# Reviewing a minibinder against a fish ubiquitin-like domain

The binder covered a stretch of β-sheet and its flanking loops on a ubiquitin-like domain-containing protein from Cyprinodontiformes. This surface mixes hydrophobic side chains, exposed backbone and basic residues, and the 68-residue binder met it with a helix and three strands. All structures and outcomes here came from computational predictions assessed at the interface, not from measurement.

Target sequence: MGRIYQVVVLVTGLDGQKITIDLCDNEKDMQRITVLELKQKIVGRIPGIPAGRTISDMKLIFGNKRLEADDTRLCEYGVIHKSSIHMVISLDGGPSL

Starting binder: QEMSAKELAKEVYRKYKQKFPNAEVYLAFDGNTVYVIFDSKEGVEIIEFRAKKSPIEALKAILKALNQ

Predicted complex (target, then binder):
Amino acid sequence: MGRIYQVVVLVTGLDGQKITIDLCDNEKDMQRITVLELKQKIVGRIPGIPAGRTISDMKLIFGNKRLEADDTRLCEYGVIHKSSIHMVISLDGGPSL
Amino acid sequence: QEMSAKELAKEVYRKYKQKFPNAEVYLAFDGNTVYVIFDSKEGVEIIEFRAKKSPIEALKAILKALNQ
């Protein structure tokens, strides 16, 4: 109660970008946050990525699972406080080609 | 002159694409740790390579494992 629930997002690519996303401040809301809401919180936090363009192209990976269903709750994928999530950016030429 | 982290990463990417041409391959960096992410019809796999001194050390270990 009163703790900040967070995840860590690791961005693919050579720049080593890592951001901490604050999700909510209580367990009830943590059990309700969806993949779409997480994507919305990530938008605008990664330099060089236009906000409107990345939600539909954003791919999030947690463990061996793609977080594909935007209306699905994060907890249904097993995401908990301080989980690490990979964000895949599909760029021309792959990683720094 | 030694190969840069970017040059080594490109070689790692090239080698993995050669071995797994039907998978999407991505690299991610967290300090001295390199993640190699494979995304294909068979699913997602992530391989973690940790080094003590630099990401270059991790990339070299990956290339050695790929028969460099």
């Amino acid at each position: 109660m009163g703790r900040i629930y967070q995840v860590v997002v690791l961005v693919t690519g050579l720049d080593g970008q890592k951001i901490t996303i604050d999700l909510c401040d209580n367990e009830k809301d943590m059990q309700r946050i969806t993949v779409l809401e997480l994507k919305q919180k990530i938008v605008g936090r990664i330099p060089g990525i236009p906000a409107g363009r990345t939600i539909s192209d954003m791919k999030l990976i947690f463990g061996n699972k793609r977080l594909e269903a935007d209306d699905t709750r994060l907890c249904e994928y097993g995401v908990i406080h301080k989980s690490s999530i990979h964000m895949v950016i599909s760029l021309d030429g792959g990683p720094s080609l | 002159q030694e190969m840069s982290a970017k040059e080594l990463a490109k070689e790692v990417y090239r080698k993995y694409k050669q071995k797994f041409p039907n998978a999407e391959v991505y690299l991610a960096f967290d300090g001295n740790t390199v993640y190699v992410i494979f995304d294909s019809k068979e699913g997602v796999e992530i391989i973690e390579f940790r080094a003590k001194k630099s990401p270059i050390e991790a990339l070299k270990a990956i290339l050695k494992a790929l028969n460099q």

Each variant was built on and compared with the working design, the best one so far. Mutated positions always belong to the binder.

## 1. Positions 27, 35 and 46

With tyrosine in place of Leu27, arginine in place of Tyr35 and valine in place of Ile46, predicted affinity fell sharply. Tyr27 in the first strand reached the target's Leu97, but positions 35 and 46 both lost their packing against its His86. Uncovering that ring probably outweighed the gain.

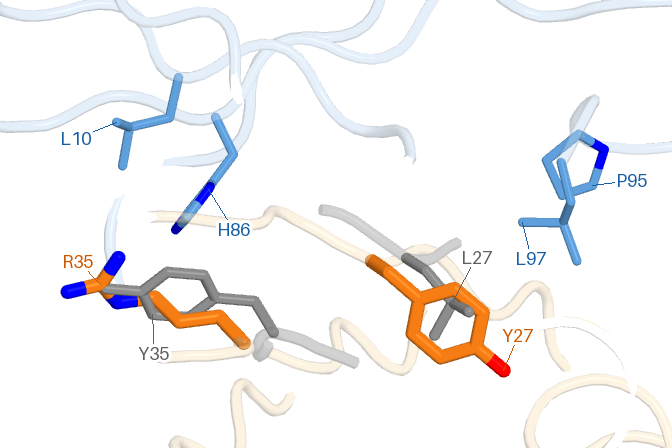
Tyrosine replacing Leu27 and arginine replacing Tyr35 (old side chains gray, new orange), with target Leu10, His86, Pro95 and Leu97 in blue. Each close-up shows one of several predicted models, with close polar atoms joined by dashes; only those that persist from model to model count as bonds in the text.

## 2. Positions 9 and 29

Threonine in place of Ala9 and histidine in place of Phe29 lowered predicted affinity. Thr9 in the helix settled against the target's Leu14, while position 29 left target Gly13 and Leu14 for Gly16. A polar ring may cover that greasy spot less well.

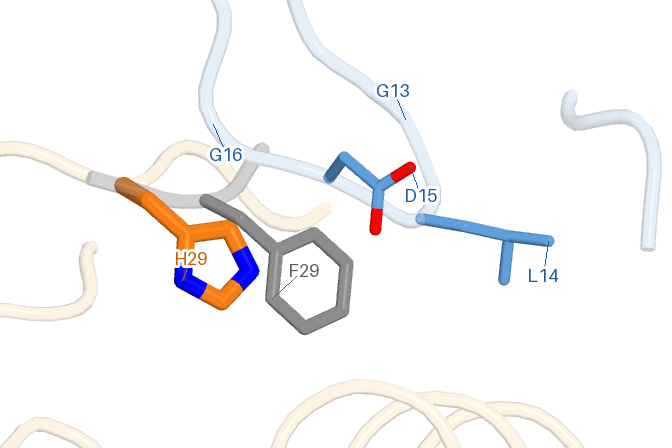
Histidine replacing Phe29, with target Gly13, Leu14, Asp15 and Gly16.

## 3. Positions 13 and 30

Isoleucine went in place of Tyr13 and methionine in place of Asp30, and predicted affinity fell. The shorter Ile13 no longer reached from the helix to the target's Pro95 and Leu97. Neutral Met30 still touched target Leu10 but gave up the salt bridge to Lys18.

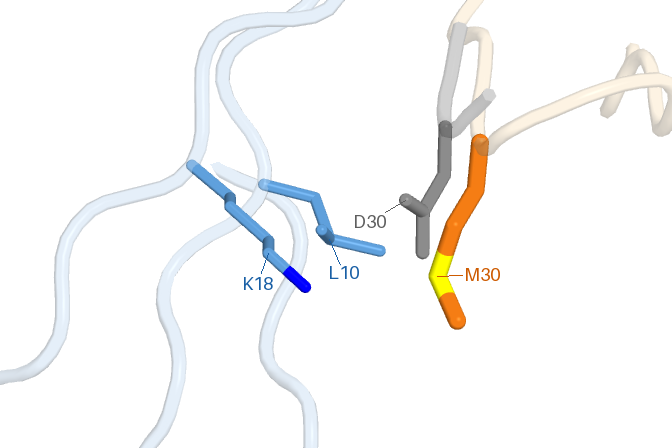
Methionine replacing Asp30, with target Leu10 and Lys18.

## 4. Positions 26, 27 and 46

With phenylalanine in place of Tyr26, methionine in place of Leu27 and threonine in place of Ile46, predicted affinity rose. Positions 26 and 27 kept their contacts. In the third strand, Thr46 traded packing on the target's His86 for hydrogen bonds to Gly63's backbone and to Asn64, plausibly a better match for that polar turn. Binder Lys6 also paired with target Asp15. All three mutations entered the working design.

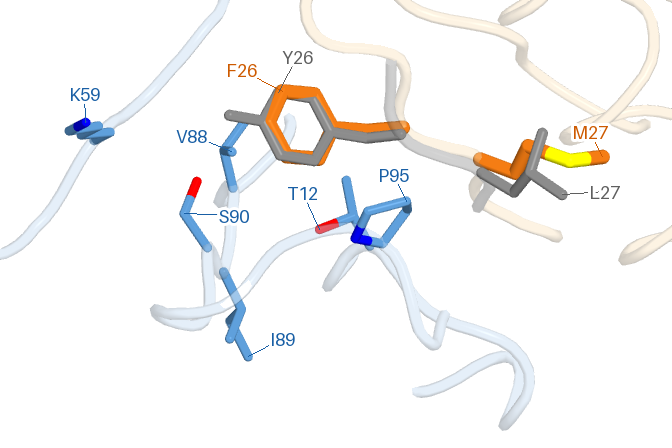
Phenylalanine replacing Tyr26 and methionine replacing Leu27, with target Thr12, Val88 and Pro95 among the residues drawn.

## 5. Positions 13, 27 and 45

Valine in place of Tyr13, histidine in place of Met27 and threonine in place of Glu45 brought predicted affinity down. Val13 lost the target's Pro95, and binder Lys6 and Phe29 came away from its Leu14. His27 added contact with target Gly13, apparently too little to compensate, while position 45 stayed peripheral.

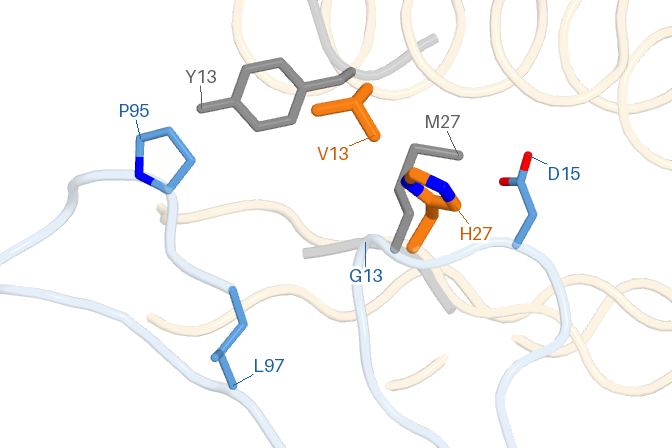
Histidine replacing Met27 and valine replacing Tyr13, with target Gly13, Asp15, Pro95 and Leu97.

## 6. Positions 28, 30 and 44

Serine in place of Ala28, alanine in place of Asp30 and serine in place of Val44 cut predicted affinity steeply. Both serines made hydrogen bonds, to the target's His86 and its Asn64–Lys65 backbone respectively. However, Ala30 could not pair with target Lys18, and Ser44 no longer packed against Asn64 and Arg66, losses that probably dominated.

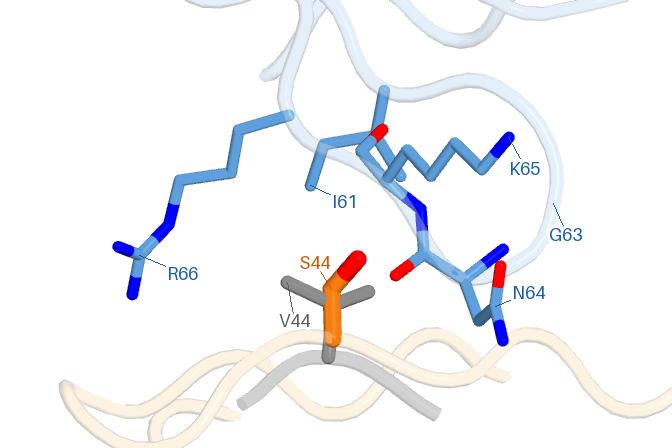
Serine replacing Val44, with target Ile61 and Gly63 through Arg66.

## 7. Positions 5 and 28

Lysine in place of Ala5 and threonine in place of Ala28 raised predicted affinity. Unlike alanine, Lys5 reached the target's Leu14 and hydrogen-bonded to its backbone. Position 28, which had touched only target Thr12, now also met Leu10 and His86 and hydrogen-bonded to the latter. Threonine's methyl and hydroxyl seem suited to this mixed site. Either mutation could account for the gain, and both were carried forward.

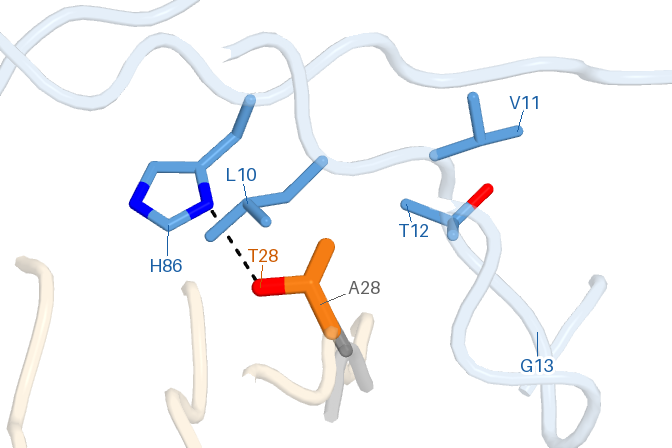
Threonine replacing Ala28, with target Leu10 through Gly13 and His86.

## 8. Positions 26 and 44

With isoleucine in place of Phe26 and alanine in place of Val44, predicted affinity dropped a long way. Ile26 kept the target's Val88 but lost Thr12. Ala44 only grazed target Ile61, Asn64 and Arg66, where valine had fitted, suggesting that both sites were underfilled.

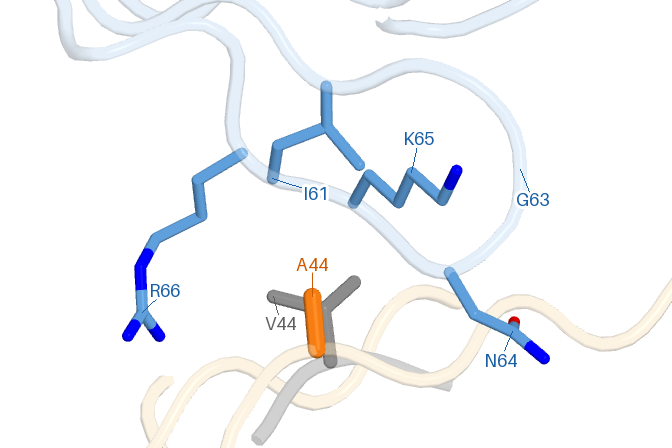
Alanine replacing Val44, with target Ile61 and Gly63 through Arg66.

## 9. Positions 35 and 44

Glutamate in place of Tyr35 and alanine in place of Val44 produced a large fall in predicted affinity. Glu35, in the second strand, hydrogen-bonded to the target's His86 but left Leu10. Ala44 retained only target Ile61, and binder Thr46 lost its bond to Asn64, hinting that valine helps seat the third strand.

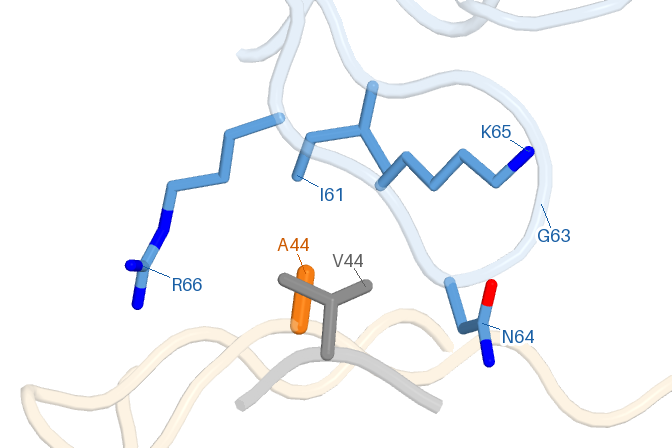
Alanine replacing Val44, beside target Ile61, Asn64, Lys65 and Arg66.

## 10. Positions 26, 27 and 46

Valine in place of Phe26, lysine in place of Met27 and asparagine in place of Thr46 sent predicted affinity far lower. No reliable complex emerged, so contacts cannot explain the result. The mutations removed a ring from the target's Thr12 and Val88, added charge near Leu97 and replaced the hydrogen-bonding partner of Gly63.

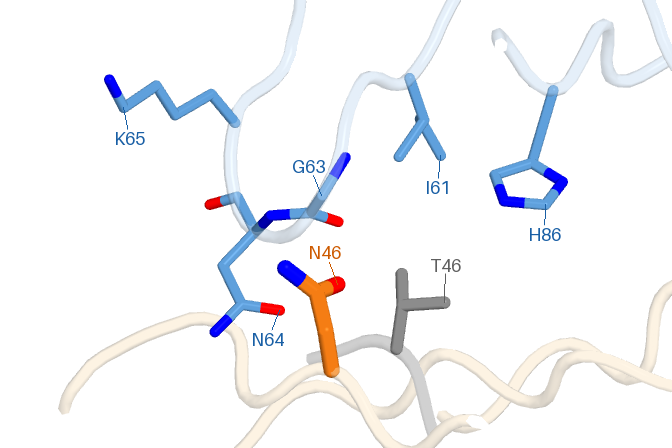
Asparagine replacing Thr46, laid onto the earlier design's pose, with target Ile61, Gly63, Asn64, Lys65 and His86.

## 11. Positions 26 and 37

Tyrosine in place of Phe26 and valine in place of Ile37 left predicted affinity about level. The ring still lay on the target's Thr12 and Val88, and Val37 still met Ile61 and His86. Both conservative swaps appeared tolerable, but neither was kept.

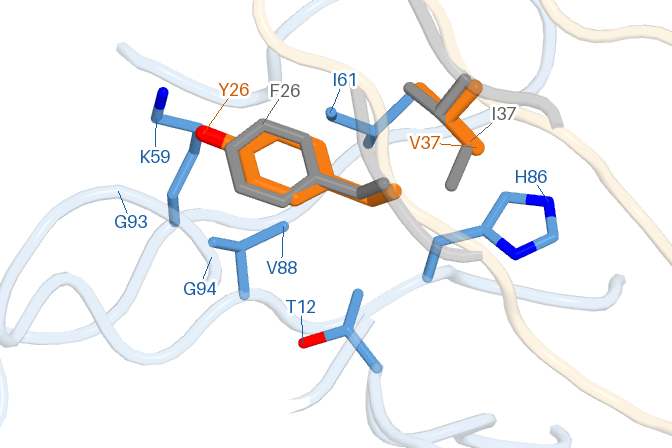
Tyrosine replacing Phe26 and valine replacing Ile37, with target Thr12, Ile61, His86 and Val88 among the residues drawn.

## 12. Positions 6, 10 and 35

With arginine in place of Lys6, leucine in place of Lys10 and serine in place of Tyr35, predicted affinity hardly moved. Arg6 stayed on the target's Leu14, and the binder's new leucine packed against Leu97, which lysine had only brushed. Ser35 largely uncovered target Leu10 and His86, so gain and loss may have cancelled. The working design stayed unchanged.

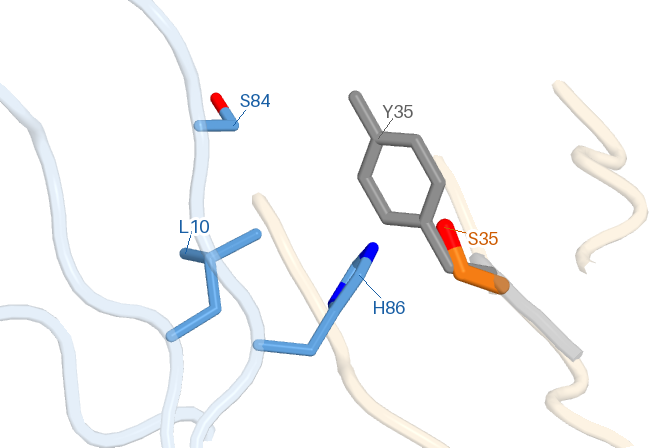
Serine replacing Tyr35, with target Leu10, Ser84 and His86.

## 13. Positions 5, 28 and 30

Valine went in place of Lys5, tyrosine in place of Thr28 and leucine in place of Asp30, and predicted affinity plunged. The binder could not be placed with confidence. Tyrosine may have crowded the space between the target's Thr12 and His86, and the other new side chains could not reproduce the polar bonds to Leu14 and Lys18.

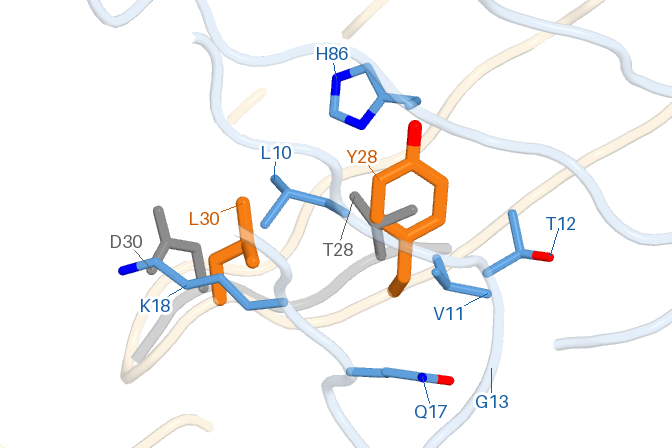
Tyrosine replacing Thr28 and leucine replacing Asp30, laid onto the earlier design's pose, with target Leu10, Thr12, Lys18 and His86 among the residues drawn.

## 14. Positions 13 and 29

Tryptophan in place of Tyr13 and methionine in place of Phe29 reduced predicted affinity. Trp13 preserved contact with the target's Pro95 and Leu97. Met29 kept target Leu14 but lost Gly13, and binder Thr28 slipped off target Leu10. A flat ring may lie better against glycine than a flexible chain does.

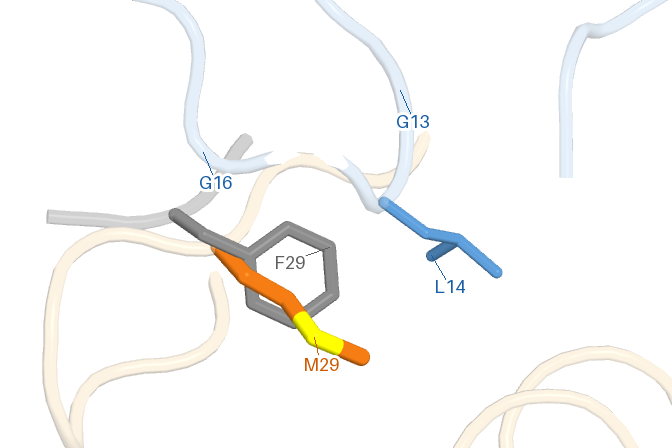
Methionine replacing Phe29, with target Gly13, Leu14 and Gly16.

## 15. Positions 30, 39 and 44

Tyrosine in place of Asp30, glutamate in place of Asp39 and serine in place of Val44 made predicted affinity fall heavily. With no dependable binding pose, the cause remained unclear. Glu39 preserved the charge that had paired with the target's Lys59 and Arg66, whereas the other mutations removed Lys18's acidic partner and shrank the side chain facing Ile61.

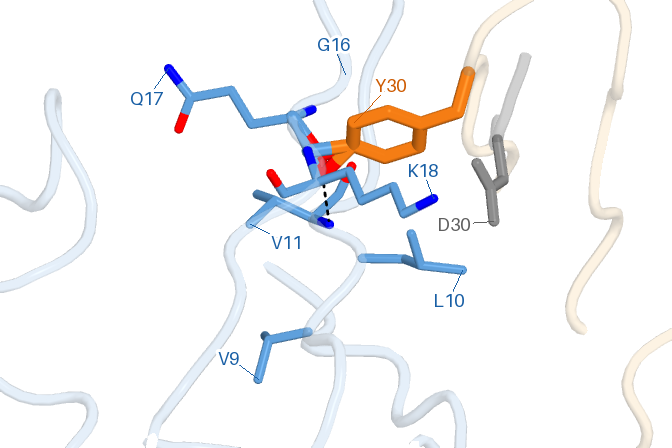
Tyrosine replacing Asp30, with target Val9 through Val11 and Gly16 through Lys18.

## 16. Positions 6, 10 and 27

With arginine in place of Lys6, leucine in place of Lys10 and phenylalanine in place of Met27, predicted affinity climbed. Arg6 remained against the target's Leu14, while binder Leu10 and Phe27 both packed on its Leu97, probably burying it better. Phe27 kept the backbone hydrogen bond to target Gly13. Unlike variant 12, this one also retained Tyr35, so phenylalanine cannot take sole credit. It became the working design.

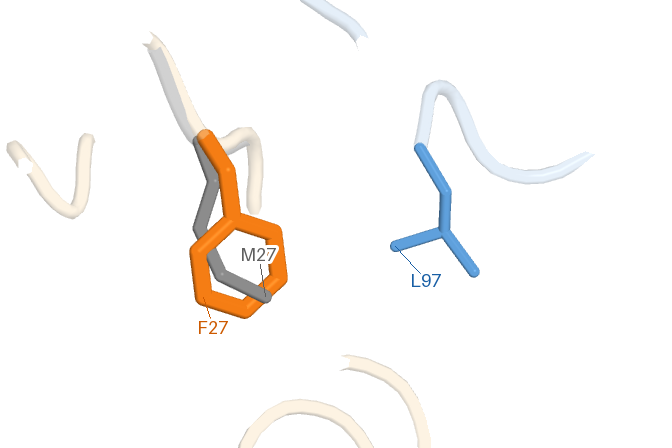
Phenylalanine replacing Met27, with target Leu97.

## 17. Positions 13, 30 and 40

Valine in place of Tyr13, tryptophan in place of Asp30 and tyrosine in place of Ser40 led to a fall in predicted affinity. Val13 lost the target's Pro95 and scarcely reached Leu97. Trp30 spread over target Val8, Leu10 and Lys18 but forfeited the salt bridge. Tyr40 kept the backbone hydrogen bond to target Arg66.

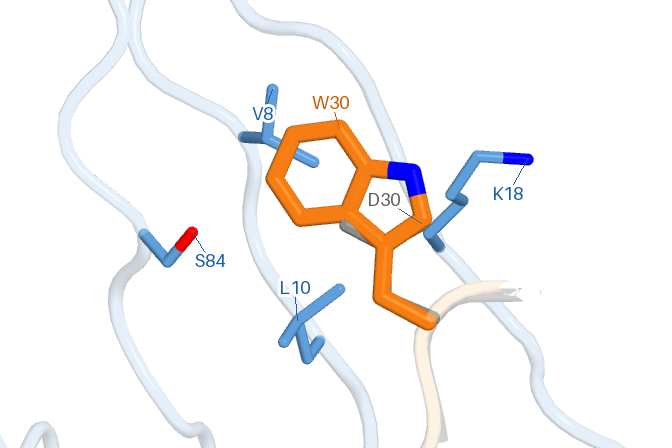
Tryptophan replacing Asp30, with target Val8, Leu10, Lys18 and Ser84.

## What the target wants from a binder

Variant 16 was the best overall, with a confidently modelled interface and predicted affinity far above the start. It carried Lys5, Arg6, Leu10, Phe26, Phe27, Thr28 and Thr46.

Final binder: QEMSKRELALEVYRKYKQKFPNAEVFFTFDGNTVYVIFDSKEGVETIEFRAKKSPIEALKAILKALNQ

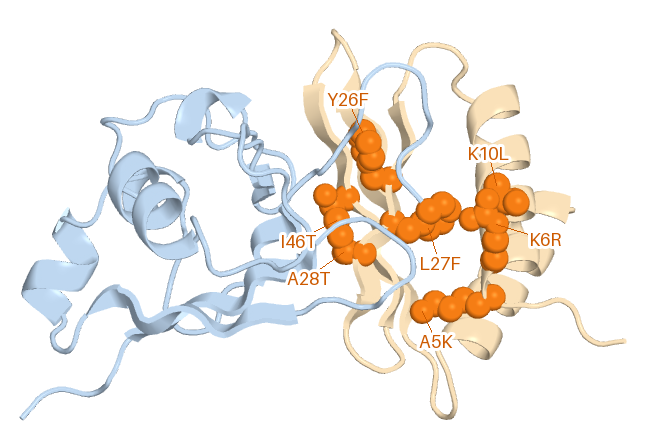
The final complex, with the target pale blue, the binder pale orange and side chains that differ from the start as orange spheres.

Mutations always came in groups, so individual preferences are inferences. The predictions favored a first strand bonded through its backbone to the target's Gly13, with aromatic rings at binder position 26 for Thr12 and Val88 and at 29 for Gly13 and Leu14. They favored covering target Pro95 and Leu97 with binder Tyr13, Leu10 and Phe27, and reaching target Leu14 with long side chains at 5 and 6.

Threonines suited position 28, facing the target's His86, and position 46, facing its Gly63–Asn64 turn. Binder Tyr35 and Ile37 covered the same histidine, and Val44 fitted against target Ile61, Asn64 and Arg66. Aspartates at 30 and 39 paired with the target's Lys18 and its Lys59 and Arg66, respectively.

The predictions argued against shrinking Val44, removing the charge at 30, or losing the ring at 13, 26 or 29. Every variant that did so fell in predicted affinity, even when it gained contacts elsewhere.